# Reading an Interface on a MoaD/ThiS Family Protein

## The starting complex

The target was a MoaD/ThiS family protein from Gallionellaceae, a relative of the small ubiquitin-like sulfur carriers.

Target sequence: MNKFFRSLFGFSLESRHEIEIMYFGRVSDFLMMTSERVGISMEKYTLEQMLNRLRKRGDRWAYELDNSYVICLINGKNALLSDNLKAGDEVGIYSRESMFEM

The binder was a minibinder of 82 residues built from four helices.

Starting binder sequence: HFEQLKAFAEKFFAGIEEEDLNPLQREAYASVRALFARLEAAHREGSPEGRERYEQVLPSFSRPVRFLHRLVFGTPLEEALA

The predicted pose of the binder on its target:
Amino acid sequence: MNKFFRSLFGFSLESRHEIEIMYFGRVSDFLMMTSERVGISMEKYTLEQMLNRLRKRGDRWAYELDNSYVICLINGKNALLSDNLKAGDEVGIYSRESMFEM
Amino acid sequence: HFEQLKAFAEKFFAGIEEEDLNPLQREAYASVRALFARLEAAHREGSPEGRERYEQVLPSFSRPVRFLHRLVFGTPLEEALA
């Protein structure tokens, strides 16, 4: 594998106790962010706990990331709030409006 | 190097039929397309400011590409690049 692509896409095997969060559509627009890496500080860390921490950042985050407004995927698959997160997981957060864009 | 990125992106997009994507796949695809266009524009500028902008946007492109690959193909991008 090309060294450039390994660095670019984060294929490093080093653990950093981090997950990647991608924001799409309305969520990305209103939070003014497309992606970020956040640390996991707990031995057991659920999607619900992650969302709760993000919502505490401010009123905009609390509004846009309300459970009734978002769809979350972990590693490209539908996720439950009770699902555990581990280092290297990729979380995608969409507005439920994305389901009706077609 | 931008030439390597461009070659990757062209092949990556050629492997995806936009018309077959579900709404969530399509939204991620649109995001990836838009971010690549920004990278290309920054590179094409050919200035120190353009190069700085390119480097700032590059991580914002790479993360959703990994996610989109898994979402569309069901496998890690790493396997496709091996």
């Amino acid at each position: 594998m090309n060294k450039f692509f390994r660095s670019l896409f984060g294929f490093s095997l080093e653990s950093r106790h981090e997950i990647e969060i991608m924001y799409f559509g309305r969520v990305s627009d209103f939070l003014m962010m497309t992606s970020e890496r956040v640390g996991i500080s707990m031995e057991k860390y659920t999607l619900e706990q992650m969302l709760n921490r993000l919502r505490k950042r401010g009123d905009r985050w609390a509004y846009e990331l309300d459970n009734s407004y978002v769809i979350c995927l972990i590693n490209g698959k539908n996720a439950l709030l009770s699902d555990n997160l581990k280092a290297g997981d990729e979380v995608g957060i969409y507005s439920r409006e994305s389901m009706f864009e077609m | 190097h931008f030439e390597q990125l461009k070659a990757f992106a062209e092949k990556f997009f050629a492997g995806i039929e936009e018309e077959d994507l579900n709404p969530l796949q399509r939204e991620a695809y649109a995001s990836v397309r838009a971010l690549f266009a920004r990278l290309e524009a920054a590179h094409r500028e050919g200035s120190p400011e353009g190069r700085e902008r390119y480097e700032q946007v590059l991580p914002s492109f790479s993360r959703p590409v990994r996610f989109l690959h898994r979402l569309v193909f069901g496998t890690p991008l790493e396997e496709a690049l091996a």

Every structure and every change in binding described here was computed by a model that judges predicted interfaces; none was measured.

In the starting model, helix 1 of the binder lay against the target's Phe4, Phe5 and Phe9. Helix 2 crossed the target's Phe24, Tyr94 and Met99. Helix 3 ran through the middle, where binder Phe67 sat among nonpolar target residues and binder Arg66 and Arg70 faced the target's acidic Glu20 and Glu90. Helix 4 covered the target's Phe9 and Phe11. Each variant below was compared with the best design up to that point, called the template.

## The phenylalanine patch and the central aromatic

The first swap, Leu81→Thr, fell on helix 4, where the leucine packed against the target's Phe9 and Phe11. The interaction made by this variant was predicted to lose strength against the template, which stayed unchanged. The threonine could not be placed with confidence, so its contacts are unknown. Threonine is smaller and more polar than leucine, which probably suited the two phenylalanines less.

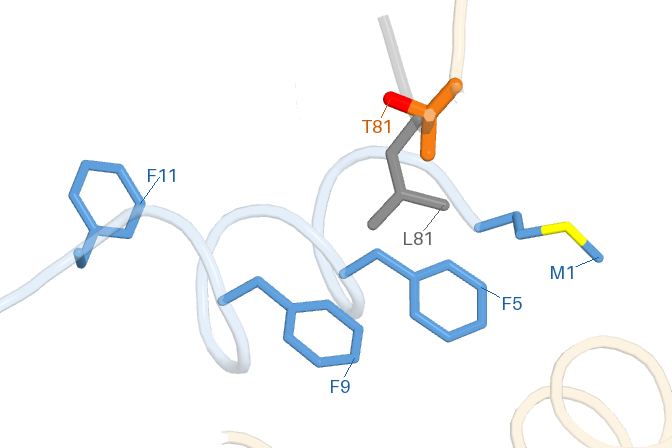
Close-up of binder Leu81→Thr near the target's Phe5, Phe9 and Phe11, with the old side chain gray, the new one orange and target residues blue. In every panel, a dashed line is a polar contact in that particular model; the text goes by what most predictions agree on, which may be fewer bonds.

Phe67→Met came next, on helix 3. The phenylalanine touched the target's Met22, Phe24, Leu73, Gly76, Glu90, Gly92 and Tyr94. The variant was predicted to bind the target far worse, and the template was kept. The model gave no reliable position for the methionine. It is nonpolar but not aromatic, so the loss may reflect a need for the flat ring.

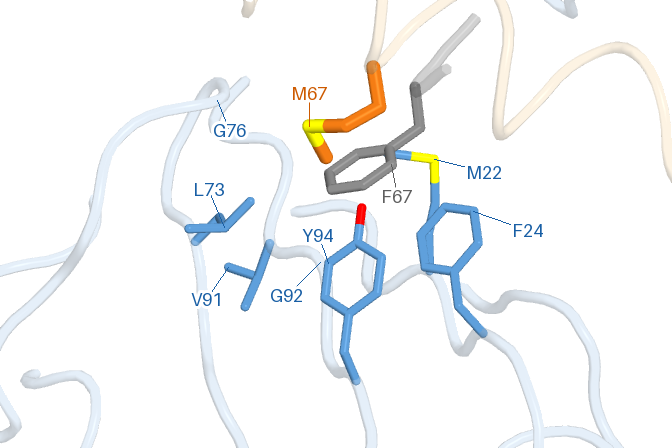
Close-up of binder Phe67→Met near the target's Met22, Phe24, Leu73 and Tyr94.

On helix 1, Phe8→Asn replaced a ring that packed on the target's Phe5 and Phe9. The swap was expected to lower affinity for the target severely, and it was not carried forward. The asparagine's placement was uncertain. A polar amide is likely a poor partner for two phenylalanines.

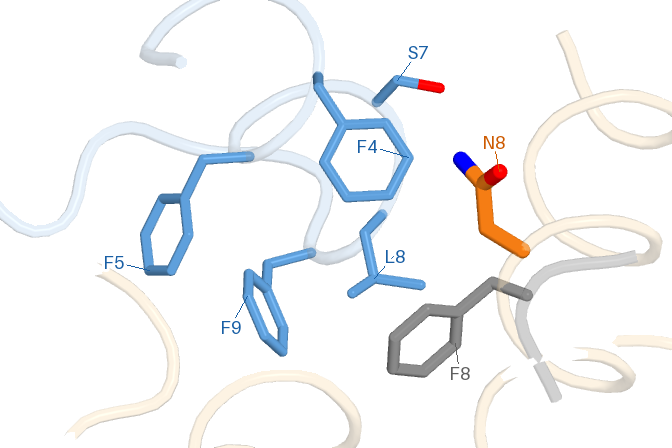
Close-up of binder Phe8→Asn near the target's Phe5 and Phe9.

## The helix 2 edge and the loop before it

Glu27→Ala removed a helix 2 side chain that packed on the target's Phe24, Gly25 and Tyr94 and hydrogen-bonded to its Ser98. The interaction made by the variant was predicted to weaken against the template, which stood. The alanine touched only Tyr94, and nearby binder Pro23 lost its contact with the target's Met102. The short side chain could not replace the hydrogen bond, a plausible reason for the loss.

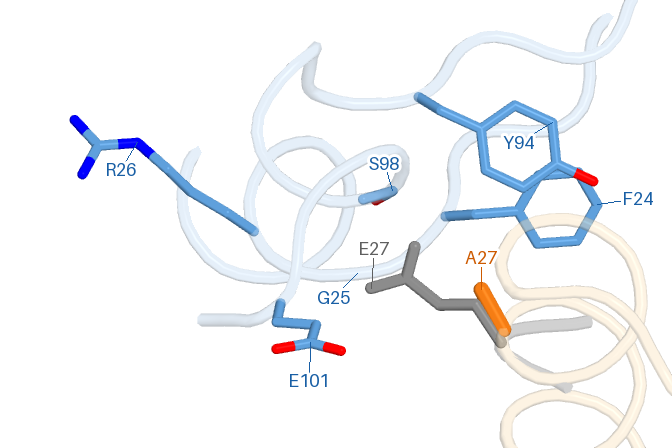
Close-up of binder Glu27→Ala near the target's Phe24, Gly25, Tyr94 and Ser98.

Asn22→Lys changed a loop residue just ahead of helix 2 that had no steady contact with the target. The variant was predicted to bind about as well as the template, which was retained. The lysine made no steady contact either, in keeping with a position at the margin of the interface.

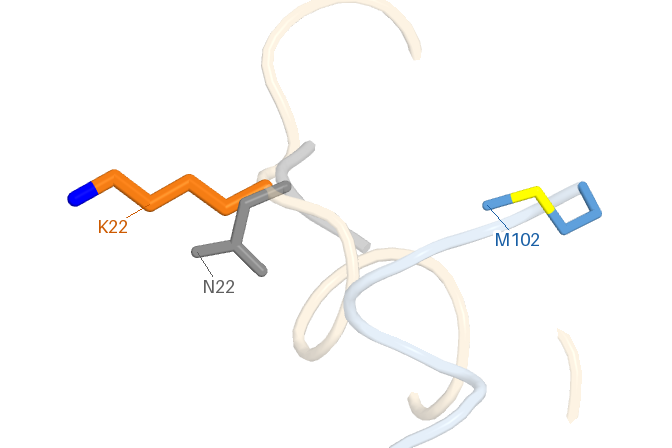
Close-up of binder Asn22→Lys, with the target's Met102 drawn.

## The charged face of helix 3 and its neighbors

Arg70→Tyr exchanged a helix 3 arginine that packed on the target's Asn75 and formed a salt bridge with its Glu90. The swap was expected to lower affinity for the target, so the arginine stayed. The tyrosine's position was not settled in the model, but an uncharged side chain cannot form that salt bridge, which probably contributed.

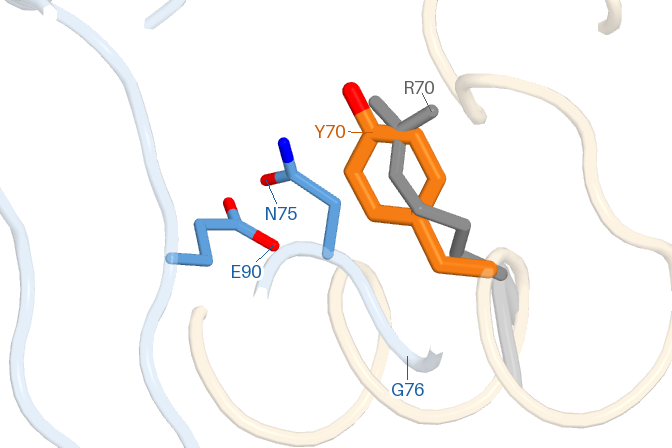
Close-up of binder Arg70→Tyr near the target's Asn75, Gly76 and Glu90.

Leu81→Val returned to helix 4 and the leucine that covered the target's Phe9 and Phe11. The interaction made by the variant was predicted to be weaker than the template's, and the leucine was kept. Valine reached the target's Met1 and Phe11 but no longer Phe9. Contacts also disappeared between binder Pro23 and the target's Met102, and between binder Glu27 and its Phe24. Valine is nonpolar but shorter, so size as well as greasiness seemed to count here.

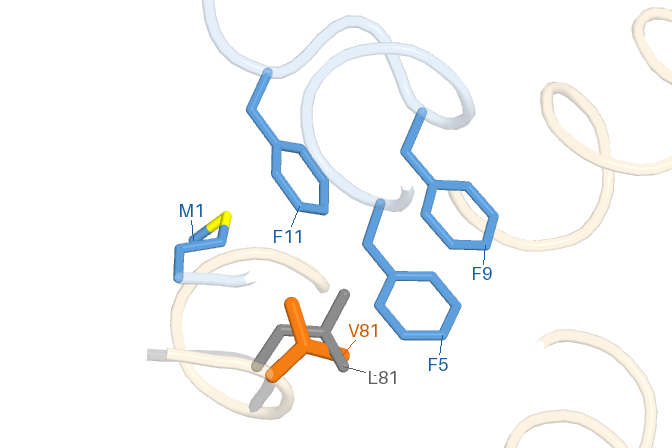
Close-up of binder Leu81→Val near the target's Met1, Phe9 and Phe11.

Ser62→Pro altered a helix 3 serine whose side chain hydrogen-bonded to the backbone of the target's Leu8 while packing on Leu8 and Phe9. The variant was predicted to bind the target worse, and the template was unchanged. The proline could not be located confidently. Its side chain has no group for hydrogen bonding, a likely cost at this spot.

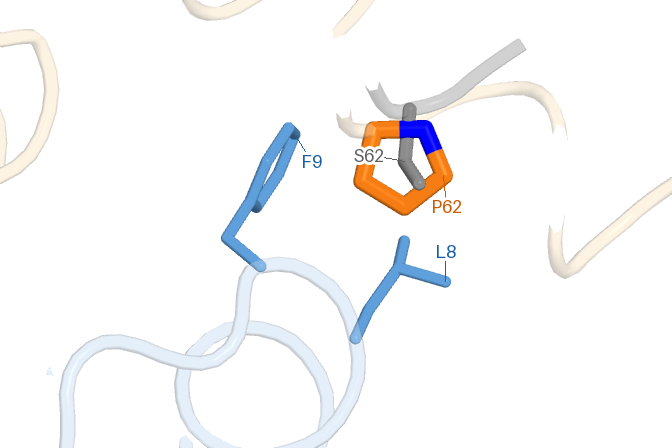
Close-up of binder Ser62→Pro near the target's Leu8 and Phe9.

## The helix 1 ring, the helix 4 acid and the middle of helix 3

Phe8→Leu tested a second replacement for the helix 1 ring on the target's Phe5 and Phe9. The swap was expected to lower affinity for the target, and phenylalanine remained. Leucine still packed on both residues, but binder Pro23 lost its contact with the target's Met102 and binder Glu27 its hydrogen bond to Ser98. Leucine lacks an aromatic ring, which may be why keeping the same two partners was not enough.

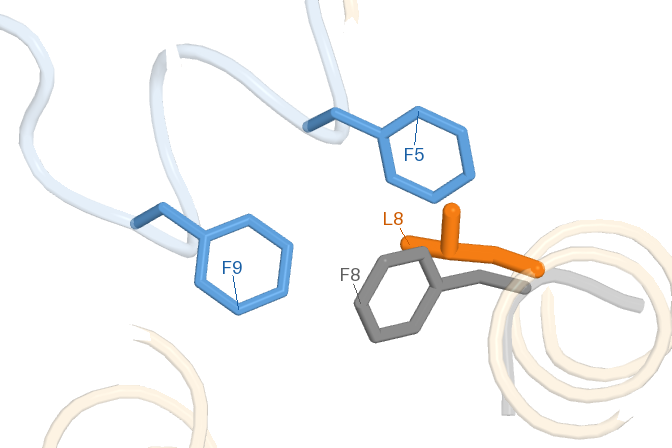
Close-up of binder Phe8→Leu near the target's Phe5 and Phe9.

Glu78→Val changed a helix 4 residue that packed on the target's Phe11. The interaction made by the variant was predicted to hold its strength relative to the template, which was not replaced. Valine also packed on Phe11, although binder Pro23 lost Met102. The glutamate's charge had no salt bridge to give up, which fits the neutral result.

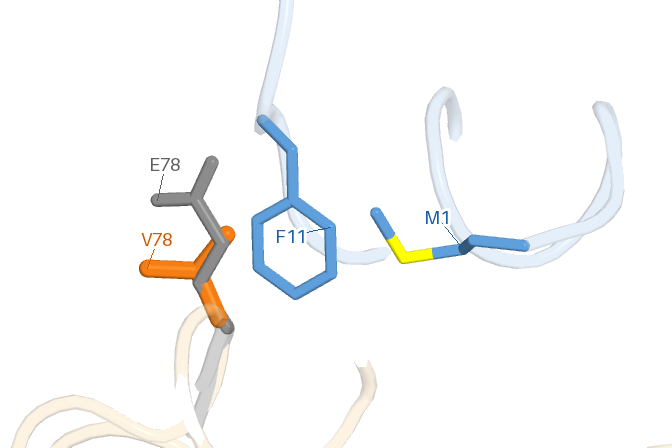
Close-up of binder Glu78→Val near the target's Met1 and Phe11.

Ser62→Asn revisited the serine bonded to the backbone of the target's Leu8 and packed on Leu8 and Phe9. The variant was predicted to bind the target worse, and serine was retained. The asparagine had no dependable placement. It is polar like serine but bulkier, so small size may matter here along with hydrogen bonding.

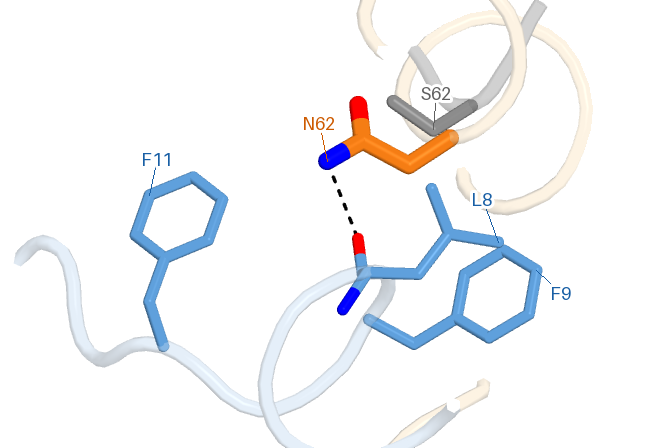
Close-up of binder Ser62→Asn near the target's Leu8, Phe9 and Phe11.

Arg66→Lys swapped one basic residue for another in the middle of helix 3. The arginine hydrogen-bonded to the backbone of the target's Phe9, packed on Phe9, Phe11 and Glu90, and formed salt bridges with Glu20 and Glu90. The swap was expected to raise affinity for the target by a large margin, and Lys66 entered the template. Lysine kept the backbone hydrogen bond, the packing on both phenylalanines and the Glu20 salt bridge, but gave up Glu90. Binder Pro64 gained Phe24, while Pro23 lost Met102. Lysine's retained positive charge suits Glu20, but the contacts do not explain so large a gain.

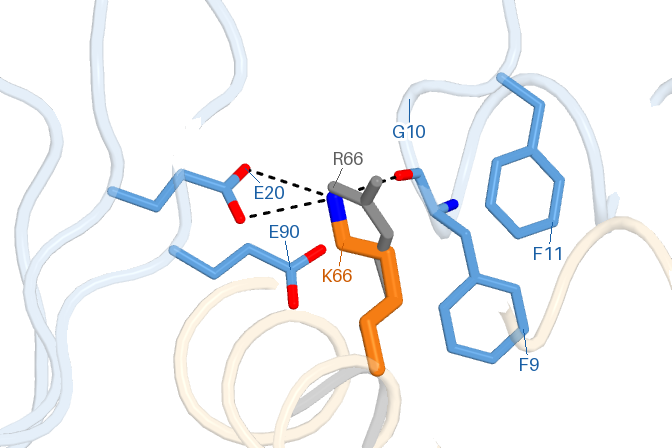
Close-up of binder Arg66→Lys near the target's Phe9, Phe11, Glu20 and Glu90.

## The central aromatic, the helix 2 start and the helix 1 leucine

Phe67→His, made on the new template, again replaced the ring lying among the target's Met22, Phe24, Leu73, Gly76, Glu90, Gly92 and Tyr94. The interaction made by the variant was predicted to lose a great deal of strength against the template, and phenylalanine stayed. Histidine packed only on Met22, Phe24 and Tyr94, with a new hydrogen bond to Tyr94. Pro23 regained Met102, but binder Leu24 lost its backbone hydrogen bond to Tyr94 and Pro64 lost Met22. Histidine is aromatic but smaller and more polar, probably a poor match for this nonpolar pocket.

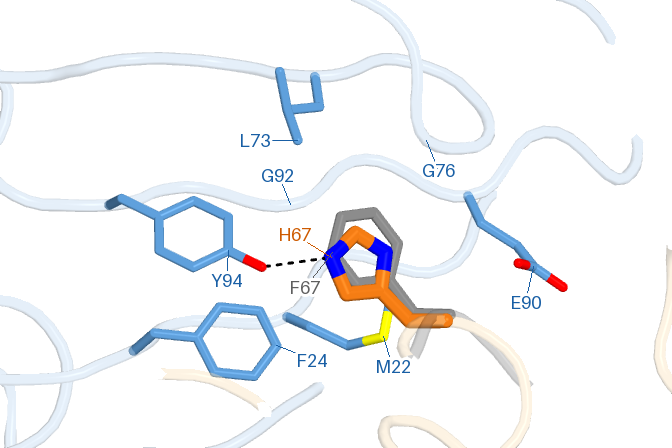
Close-up of binder Phe67→His near the target's Met22, Phe24, Leu73 and Tyr94.

Pro23→Ala trimmed a residue at the start of helix 2 that packed on the target's Met99. The variant was predicted to bind the target about as well, and the template was left as it was. Alanine made only slight contact with the target's Ser98. The proline's small contact was apparently dispensable.

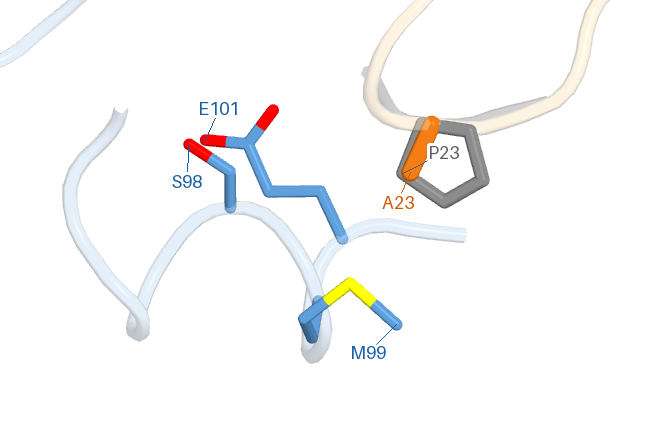
Close-up of binder Pro23→Ala near the target's Ser98 and Met99.

Leu5→Lys placed a charge on helix 1 where leucine had packed on the target's Phe4. The swap was expected to lower affinity for the target sharply, and it was rejected. The lysine's position remained unclear. A charged group probably paid a penalty beside a nonpolar ring.

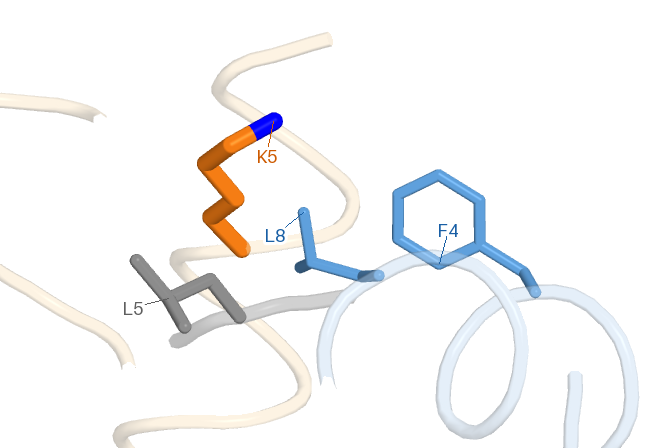
Close-up of binder Leu5→Lys near the target's Phe4 and Leu8.

## The helix 3 proline site and the N-terminus

Pro64→Leu altered a helix 3 residue that packed on the target's Met22 and Phe24. The interaction made by the variant was predicted to gain strength over the template, and Leu64 was carried forward. Leucine held both contacts and added the target's Thr34. Elsewhere, binder Leu5 reached Leu8, Leu35 reached Thr34, and Glu27 hydrogen-bonded to the backbone of Gly25. In exchange, binder Gln4 and Ser60 lost hydrogen bonds to Asn2 and Thr34, and Phe67 lost Gly76. The longer nonpolar side chain likely suited Met22 and Phe24.

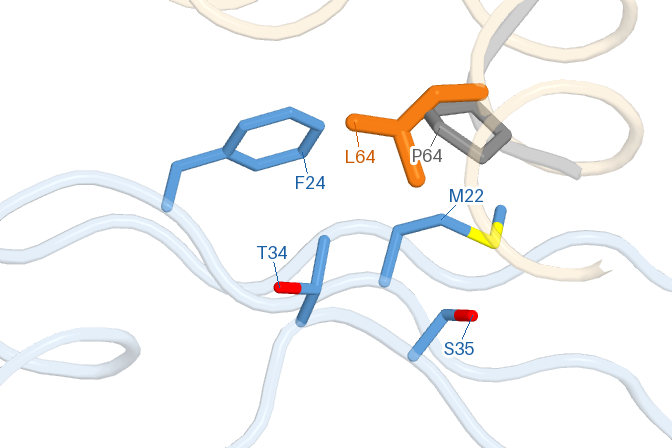
Close-up of binder Pro64→Leu near the target's Met22, Phe24 and Thr34.

His1→Asp changed the binder's first residue, which packed on the target's Phe4. The variant was predicted to bind the target better, and Asp1 joined the template. Yet aspartate only grazed Phe4, and binder Lys66 lost its packing on Phe11. The contacts do not account for the gain.

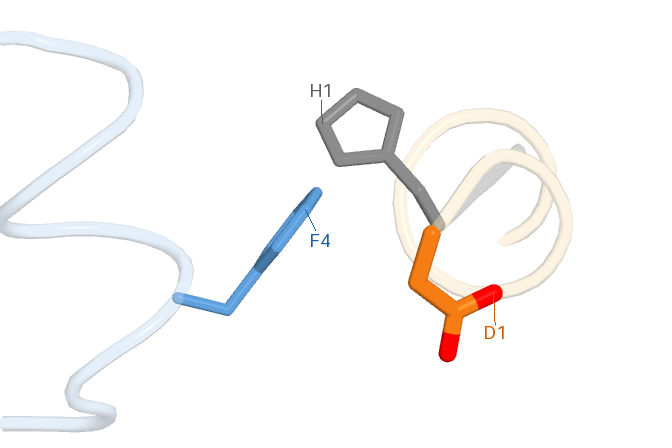
Close-up of binder His1→Asp near the target's Phe4.

Leu64→Phe enlarged the helix 3 side chain that now packed on the target's Met22, Phe24 and Thr34. The swap was expected to leave affinity for the target intact, and Leu64 was kept. Phenylalanine held all three contacts and added Ser35, while binder Phe67 regained Glu90. Both side chains are large and nonpolar, which may be why they fared alike.

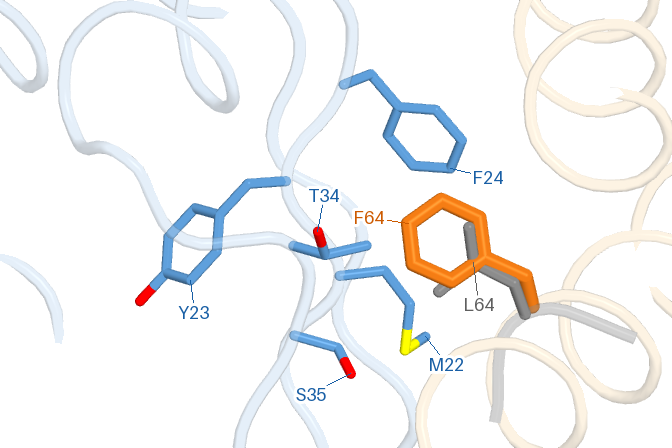
Close-up of binder Leu64→Phe near the target's Met22, Phe24, Thr34 and Ser35.

The best design overall therefore carried Asp1, Leu64 and Lys66, and was predicted to bind far better than the starting design.

Final binder sequence: DFEQLKAFAEKFFAGIEEEDLNPLQREAYASVRALFARLEAAHREGSPEGRERYEQVLPSFSRLVKFLHRLVFGTPLEEALA

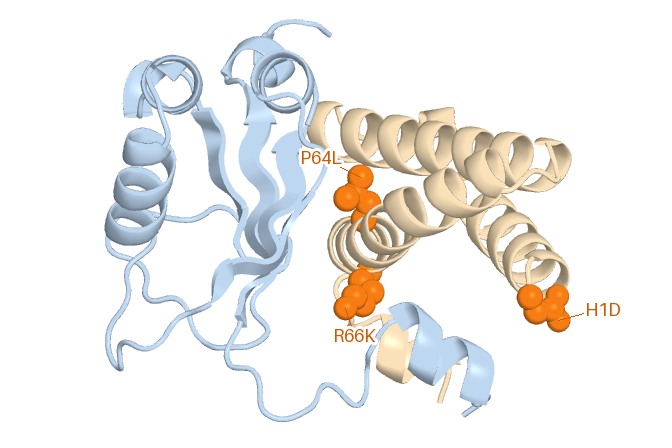
The whole final complex, with the target pale blue, the binder pale orange and the side chains that differ from the start shown as orange spheres.

## What this target wants from a binder

The predictions favor a nonpolar core with charges at chosen points. Binder position 67 carried the center and wanted phenylalanine: neither a flexible nonpolar chain nor a smaller polar ring sufficed. Position 8 also favored phenylalanine against the target's Phe5 and Phe9, with leucine a lesser choice and asparagine a severe loss. Position 81 wanted leucine, since valine and threonine both fell short, and position 5 should not carry a lysine against Phe4.

Position 64 favored a large nonpolar side chain, leucine or phenylalanine, over proline. Position 62 favored a small serine that could hydrogen-bond to the backbone of Leu8. Among the charged sites, lysine at 66 was strongly preferred to arginine, for reasons the contacts leave open, while arginine at 70 was better than tyrosine opposite Glu90. Glutamate at 27 was worth keeping for its reach to Ser98 and Phe24.

Positions 22, 23 and 78 tolerated the swaps tried and offered little predicted leverage. Aspartate at position 1 helped without a visible cause, so it is a result to note rather than a rule to extend. Above all, the predictions advise against placing polar or charged groups on the target's phenylalanines, or shortening the side chains that cover them.